# Mutating a nanobody against glutaredoxin

The target is glutaredoxin from Pseudomonadota.

Target sequence: MQHTEIYFKTWCPYSQNALALLDKKGVSYTAIDVTNDLPRELEMRERTGRTSVPQIFIGELHVGGFDDINALDKSGKLDELLAGEDATVAA

Starting nanobody, numbered sequentially along the chain: EVQLLESGGGEVQPGGSLRLSCAASGFTDDYLFMSWYRQAPGKQREWVSVIGRNGATHYAESVKGRFTISRDNAKNTLYLQMSSLRAEDTAVYYCARLEKLSGGTYQPSWGQGTLVTVKP

This is the structural model for those sequences.
Amino acid sequence: MQHTEIYFKTWCPYSQNALALLDKKGVSYTAIDVTNDLPRELEMRERTGRTSVPQIFIGELHVGGFDDINALDKSGKLDELLAGEDATVAA
Amino acid sequence: EVQLLESGGGEVQPGGSLRLSCAASGFTDDYLFMSWYRQAPGKQREWVSVIGRNGATHYAESVKGRFTISRDNAKNTLYLQMSSLRAEDTAVYYCARLEKLSGGTYQPSWGQGTLVTVKP
């Protein structure tokens, strides 16, 4: 089982949607609140090259934001990634 | 493994000053940033200040103009100069360091903290 991390801001609708999707999957994840935590927001920016929230990682894979994880869910690939299947082949 | 040790905490009167130090060992030279956090009794840990590898600094609004973050790369030490201290600055202060390891892994490290008490 791959470890999932999400960087989010409490007031962000896309962040809320991504958290809801992960909850629906029933997987445990680390939620990293960057609303008032600049060092953790800088960590997110360094890991992703992005300035927006949310940002989701499944294992070592940077999935992206809500639109990205939602697309993976609709294609059926999200369940595979969360289970650890084929996660290492995504580049 | 990176080990971080904070020192310099203590008791001080309002309006006073302290300088905190954070000595790092076991680290790589390829760090991204170093930061200070604090946690007051019964409260969530909050960020205080951060300094990047390029020397850029940022401060939480509550400490802007009163605290100065700096580093001494030759001594592998991070500093927090605190001035105009107030009762609400009472907290355990933590040092943190983020390193990028080979293979793209990121490793955050935390110190054990040093207590700052501002007495009325």

All structures and binding effects here are computed and would need confirming by experiment.

## 1. Ser35Ala

Binder Ser35, in CDR1, rests against target Pro39. Ser35Ala is modeled here, and it appears to impair binding relative to the starting design, which remains the baseline. No reliable pose emerges, but the loss suggests that the serine hydroxyl matters.

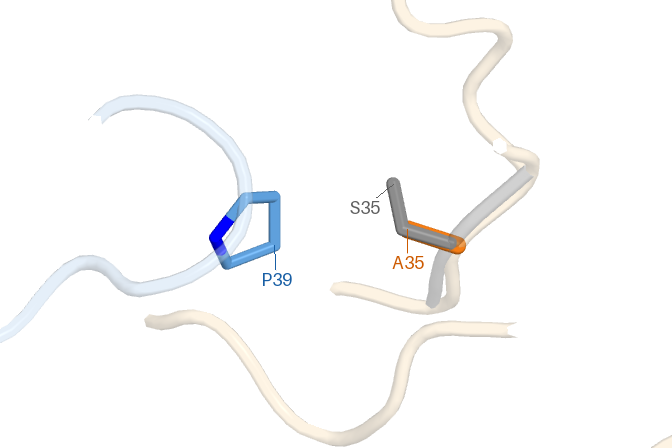
Ser35Ala overlaid on the baseline pose near target Pro39, with the old side chain gray, the new one orange and the target blue. Here and below, any dashes link polar atoms that lie close in one sampled model; the text counts only contacts that most of the models share.

## 2. Leu32Thr

Binder Leu32, in CDR1, contacts target Glu46. With Leu32Thr, predicted affinity falls, and the baseline stands. The variant cannot be placed confidently; threonine's branching near the backbone may disturb the loop.

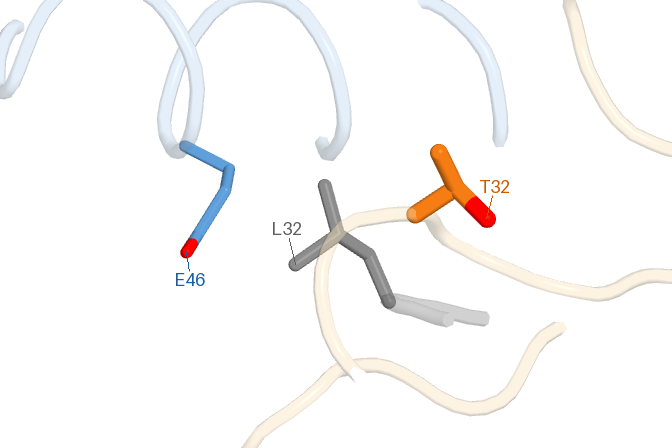
Leu32Thr beside target Glu46.

## 3. Pro108Trp

Binder Pro108, in CDR3, has no consistent target contact. Following Pro108Trp, the target is predicted to be bound far better, and this variant becomes the baseline. Trp108 lies against target Pro39, Arg40 and Glu43 and hydrogen-bonds to Glu43. The indole probably suits this helix because it covers the proline ring and neighboring side-chain carbons while offering an NH to the glutamate.

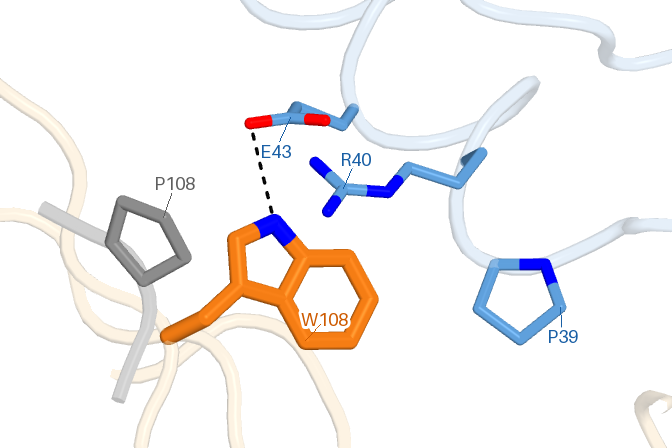
Pro108Trp with target Pro39, Arg40 and Glu43.

## 4. Trp108Tyr

Binder Trp108 spans target Pro39, Arg40 and Glu43. The modeled mutation is Trp108Tyr, and it appears to weaken binding, so tryptophan stays. Tyrosine keeps only the Arg40 contact. Its smaller ring and differently placed donor apparently cannot reproduce the indole's coverage or hydrogen bond.

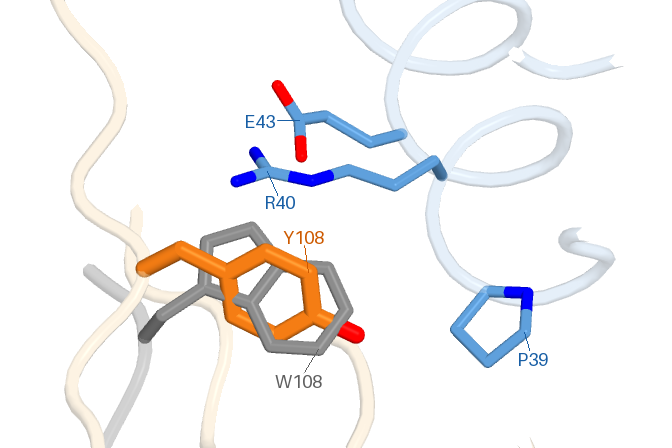
Trp108Tyr with target Pro39, Arg40 and Glu43.

## 5. Leu32Arg

Leu32Arg replaces the binder leucine touching target Glu46. Predicted affinity holds about steady, and the baseline is unchanged. Arginine finds no lasting partner despite the glutamate's opposite charge, and the leucine contact seems to contribute little.

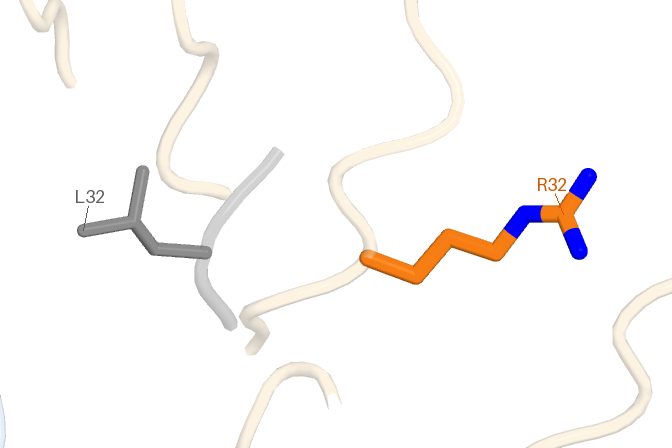
Leu32Arg, with the earlier binder overlaid on the new pose and no target residue near enough to draw.

## 6. Phe33Tyr/Leu98Ser

Binder Phe33, in CDR1, covers target Pro39 and Leu42, while binder Leu98, in CDR3, meets target Glu43. Following Phe33Tyr/Leu98Ser, binding is expected to be worse, and neither mutation is kept. Tyr33 retains only Leu42, Ser98 just grazes Glu43, and binder Tyr106 loses target Glu46. Reduced nonpolar packing is a likely cause, though either mutation could be responsible.

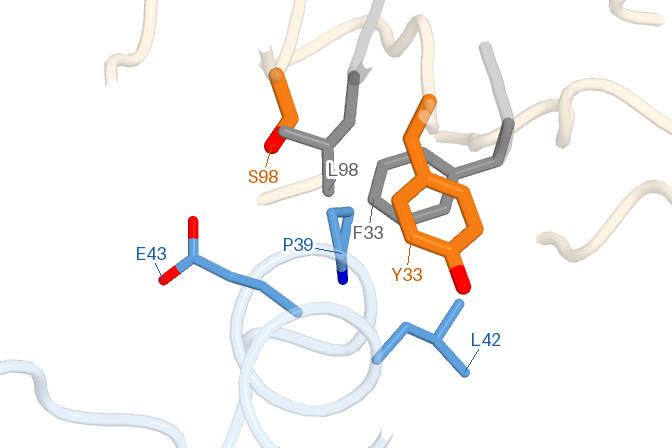
Phe33Tyr/Leu98Ser with target Pro39, Leu42 and Glu43.

## 7. Ser35Arg

In this baseline, binder Ser35 only brushes target Pro39. Ser35Arg is modeled, and it appears to impair binding severely, so serine stays. There is no dependable pose. A long, charged side chain probably cannot fit where the proline meets the binder.

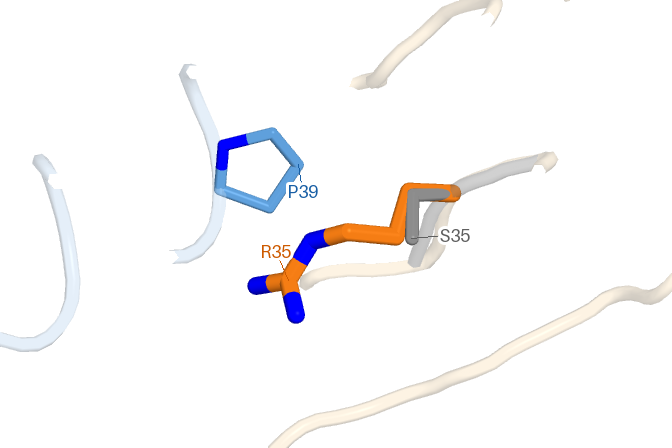
Ser35Arg overlaid on the baseline pose near target Pro39.

## 8. Trp108Leu

Trp108Leu removes the binder indole lying on target Pro39, Arg40 and Glu43. Computed affinity falls, and the baseline stands. Leucine reaches only Arg40 and has no side-chain hydrogen-bond donor, suggesting that hydrophobicity alone is insufficient here.

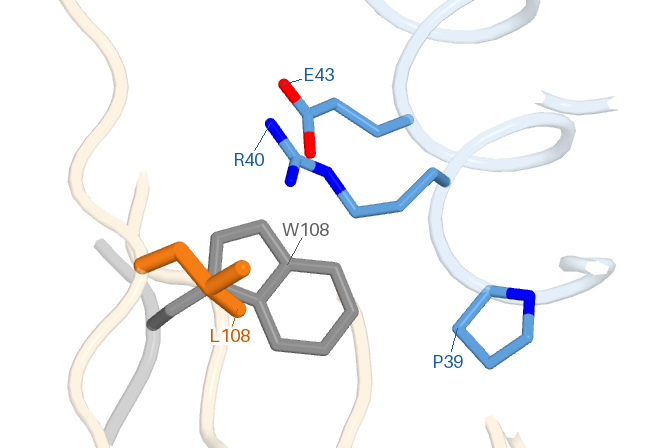
Trp108Leu with target Pro39, Arg40 and Glu43.

## 9. Trp108Lys

Binder Trp108 hydrogen-bonds to target Glu43 besides covering the helix. Following Trp108Lys, the target is predicted to be bound far worse than by the baseline, which is retained. The model gives no trustworthy pose. Lysine could in principle pair with Glu43, but it lacks a broad ring and may be repelled by target Arg40.

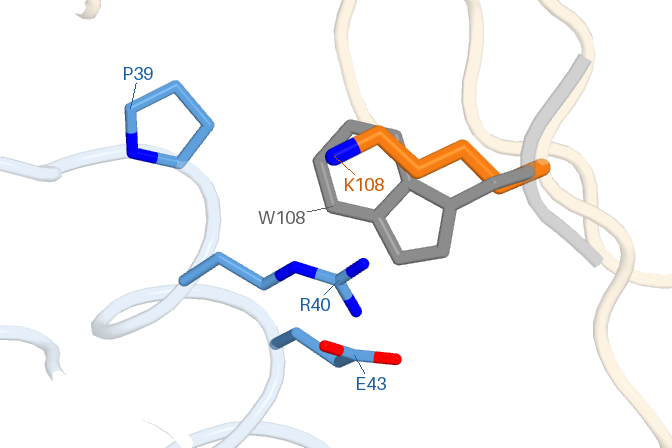
Trp108Lys overlaid on the baseline pose with target Pro39, Arg40 and Glu43.

## 10. Thr105Arg

Binder Thr105, in CDR3, makes no persistent target contact. Thr105Arg is modeled here, and it appears to enhance binding, so it joins the baseline. Arg105 lightly touches target Glu60, and binder Val50, in CDR2, gains contact with target Leu42. Attraction to the acidic surface may help, although so faint a contact is an incomplete explanation.

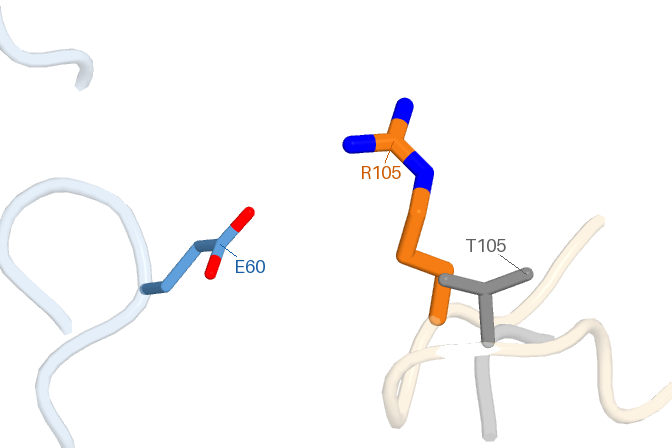
Thr105Arg beside target Glu60.

## 11. Lys100Phe

Binder Lys100, in CDR3, skims target Glu46. With Lys100Phe, predicted affinity falls sharply, and lysine stays. Phenylalanine finds no stable contact, and binder Val50 loses target Leu42. The lysine may matter through longer-range attraction or loop shape, since its direct contact is minimal.

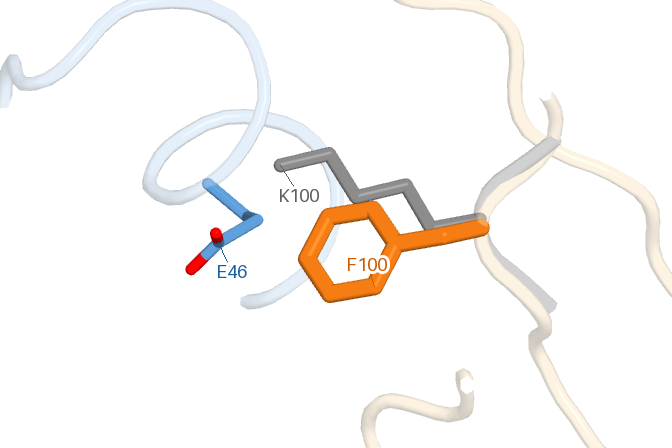
Lys100Phe beside target Glu46.

## 12. Tyr106Pro

Binder Tyr106, in CDR3, leans on target Glu46 and Arg47. Following Tyr106Pro, the target is expected to be bound about as well as by the baseline, which is unchanged. Proline keeps only Arg47. Binder Arg105 gains a salt bridge to target Glu5 but also approaches the positive target Arg47, so gains and losses may cancel.

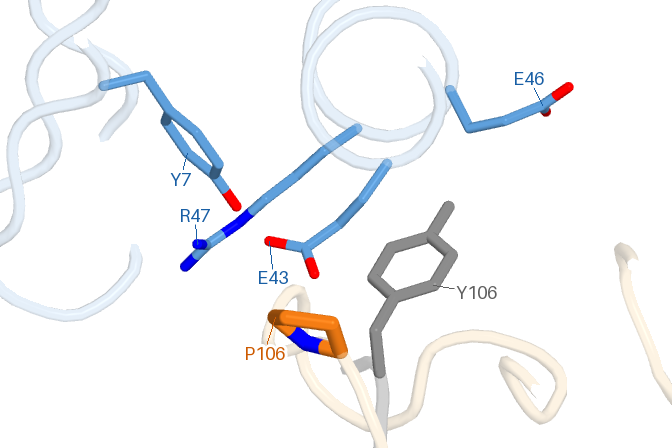
Tyr106Pro with target Tyr7, Glu43, Glu46 and Arg47.

## 13. His58Leu/Trp108Arg

Binder His58, in CDR2, touches target Leu38, and binder Trp108 covers target Pro39, Arg40 and Glu43. The modeled pair is His58Leu/Trp108Arg, and it appears to impair binding greatly; both are dropped. No reliable pose results. Earlier replacements make the loss of tryptophan a plausible cause, but the two effects cannot be separated.

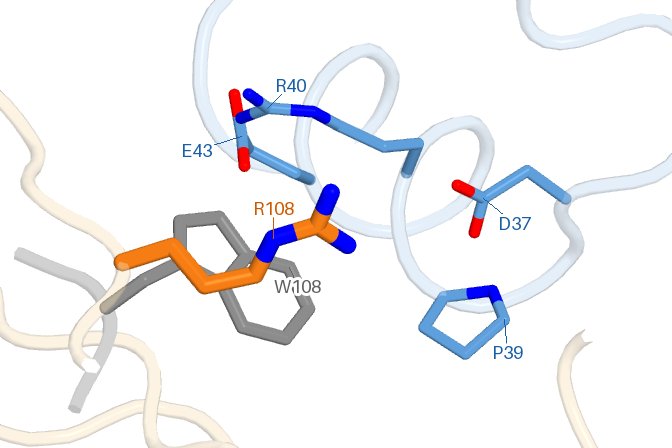
Trp108Arg with target Asp37, Pro39, Arg40 and Glu43.

## 14. Phe33Asp/Ser35Met

Binder Phe33 and Ser35 both meet target Pro39, and Phe33 also reaches target Leu42. With Phe33Asp/Ser35Met, computed affinity falls steeply, and the baseline stands. The binder's placement is uncertain. A charge against this nonpolar patch, crowding by methionine, or both could be responsible.

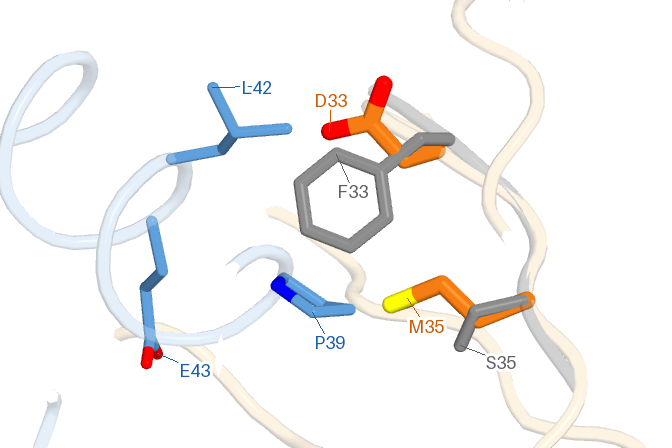
Phe33Asp/Ser35Met overlaid on the baseline pose with target Pro39, Leu42 and Glu43.

## 15. Ser35Gly

Binder Ser35 sits against target Pro39. Following Ser35Gly, binding is predicted to be worse, so serine is retained. Glycine has no steady contact, binder Val50 loses target Leu42, and binder Trp108 no longer packs against target Glu43. Serine may therefore help seat its neighbors on the helix.

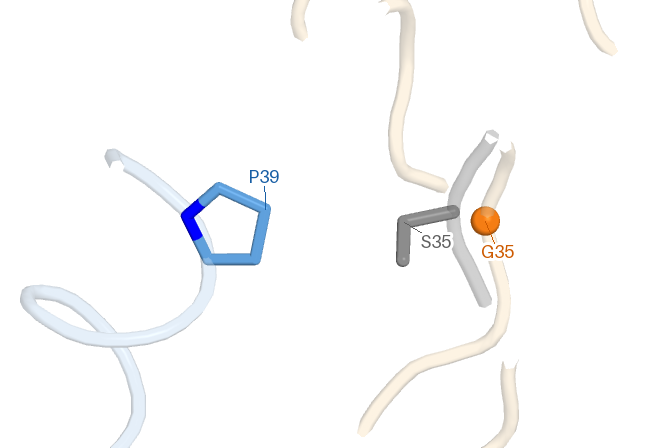
Ser35Gly beside target Pro39.

## 16. Phe33Leu/Tyr106Pro

Binder Phe33 contacts target Pro39 and Leu42, and binder Tyr106 contacts target Glu46 and Arg47. Phe33Leu/Tyr106Pro is modeled, and it appears to enhance binding; both mutations enter the baseline. Leu33 keeps both partners, while Pro106 keeps Arg47. Binder Arg105 gains packing and a salt bridge with target Glu5, though it nears the like-charged target Arg40.

Tyr106Pro alone gives that salt bridge without a predicted benefit, which points to Leu33, by itself or together with proline. Leucine may fit the nonpolar patch more comfortably than an aromatic ring.

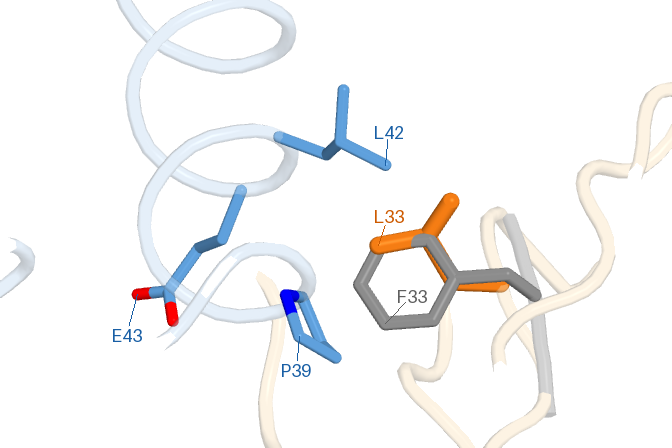
Phe33Leu with target Pro39, Leu42 and Glu43.

## 17. Leu33Gly

Leu33Gly removes the binder side chain covering target Pro39 and Leu42. Predicted affinity falls, and leucine stays. Glycine holds neither contact, and binder Ser35, Val50 and Arg105 lose their packing against target Pro39, Leu42 and Glu5, respectively. Binder Lys100 now meets target Glu46, and binder Pro106 meets target Glu43 and Glu46, but these additions apparently cannot replace the nonpolar contacts.

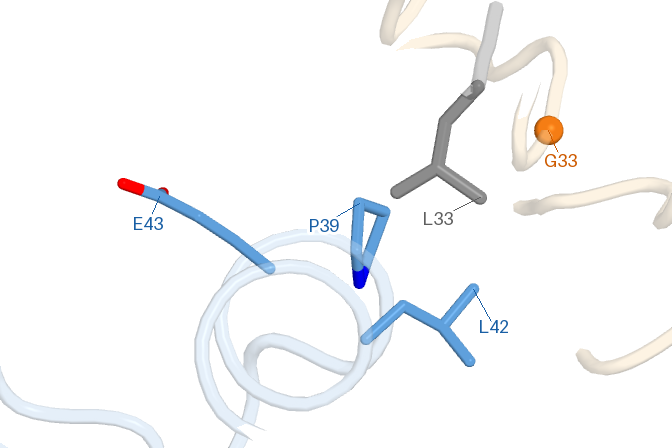
Leu33Gly with target Pro39, Leu42 and Glu43.

## 18. Leu32Ser

Binder Leu32 rests on target Glu46. Following Leu32Ser, the target is predicted to be bound about as well as by the baseline, which is kept. Serine makes no consistent contact, while binder Pro106 gains target Glu43. Binder Arg105 loses its salt bridge to target Glu43 and its packing against target Arg47, but also moves away from target Arg40. These shifts may offset one another, and the leucine contact again seems dispensable.

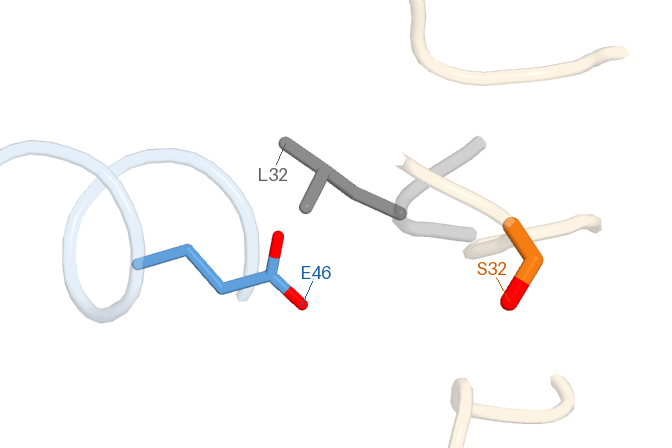
Leu32Ser beside target Glu46.

## The resulting design

The best design carries Phe33Leu/Thr105Arg/Tyr106Pro/Pro108Trp. It is predicted to bind far better than the starting nanobody, with moderate confidence in the modeled interface.

Final sequence: EVQLLESGGGEVQPGGSLRLSCAASGFTDDYLLMSWYRQAPGKQREWVSVIGRNGATHYAESVKGRFTISRDNAKNTLYLQMSSLRAEDTAVYYCARLEKLSGGRPQWSWGQGTLVTVKP

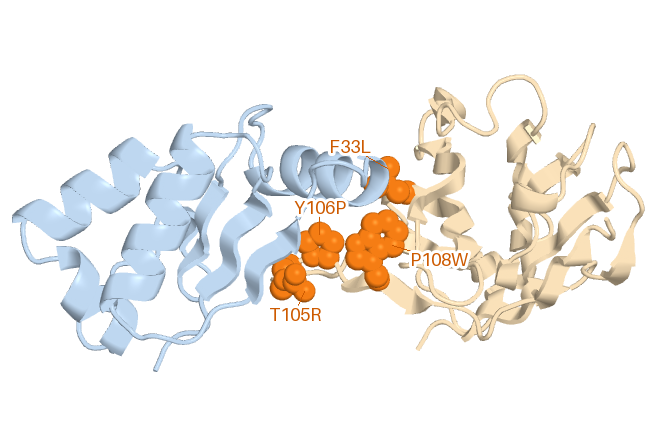
The final complex, with the target pale blue, the binder pale orange and the mutated side chains as orange spheres.

## What this target wants from a binder

The predictions favor close coverage of the target helix around Pro39, Leu42 and Glu43. Tryptophan at binder position 108 brings the largest gain, probably by combining a broad ring with a hydrogen bond; tyrosine, leucine and lysine all fall short. Binder position 33 favors a nonpolar side chain, with leucine preferred to phenylalanine alongside Pro106. Position 35 favors serine over alanine, glycine and especially arginine.

Around this center, binder framework residues Tyr37 and Trp47 together cover target Asp37 through Pro39, with Tyr37 hydrogen-bonding to Asp37. Binder Val50, His58 and Leu98 add packing. None of these five is mutated alone, so their preferences remain open.

In the binder's CDR3, the predictions favor positive side chains at 100 and 105, near target glutamates, although target Arg40 and Arg47 may limit the benefit. Binder position 106 accepts tyrosine or proline, and position 32 accepts leucine, arginine or serine, while threonine is unfavorable in the starting design. The main changes the models discourage are replacing Trp108 or Ser35, stripping the side chain from position 33, and exchanging Lys100 for phenylalanine.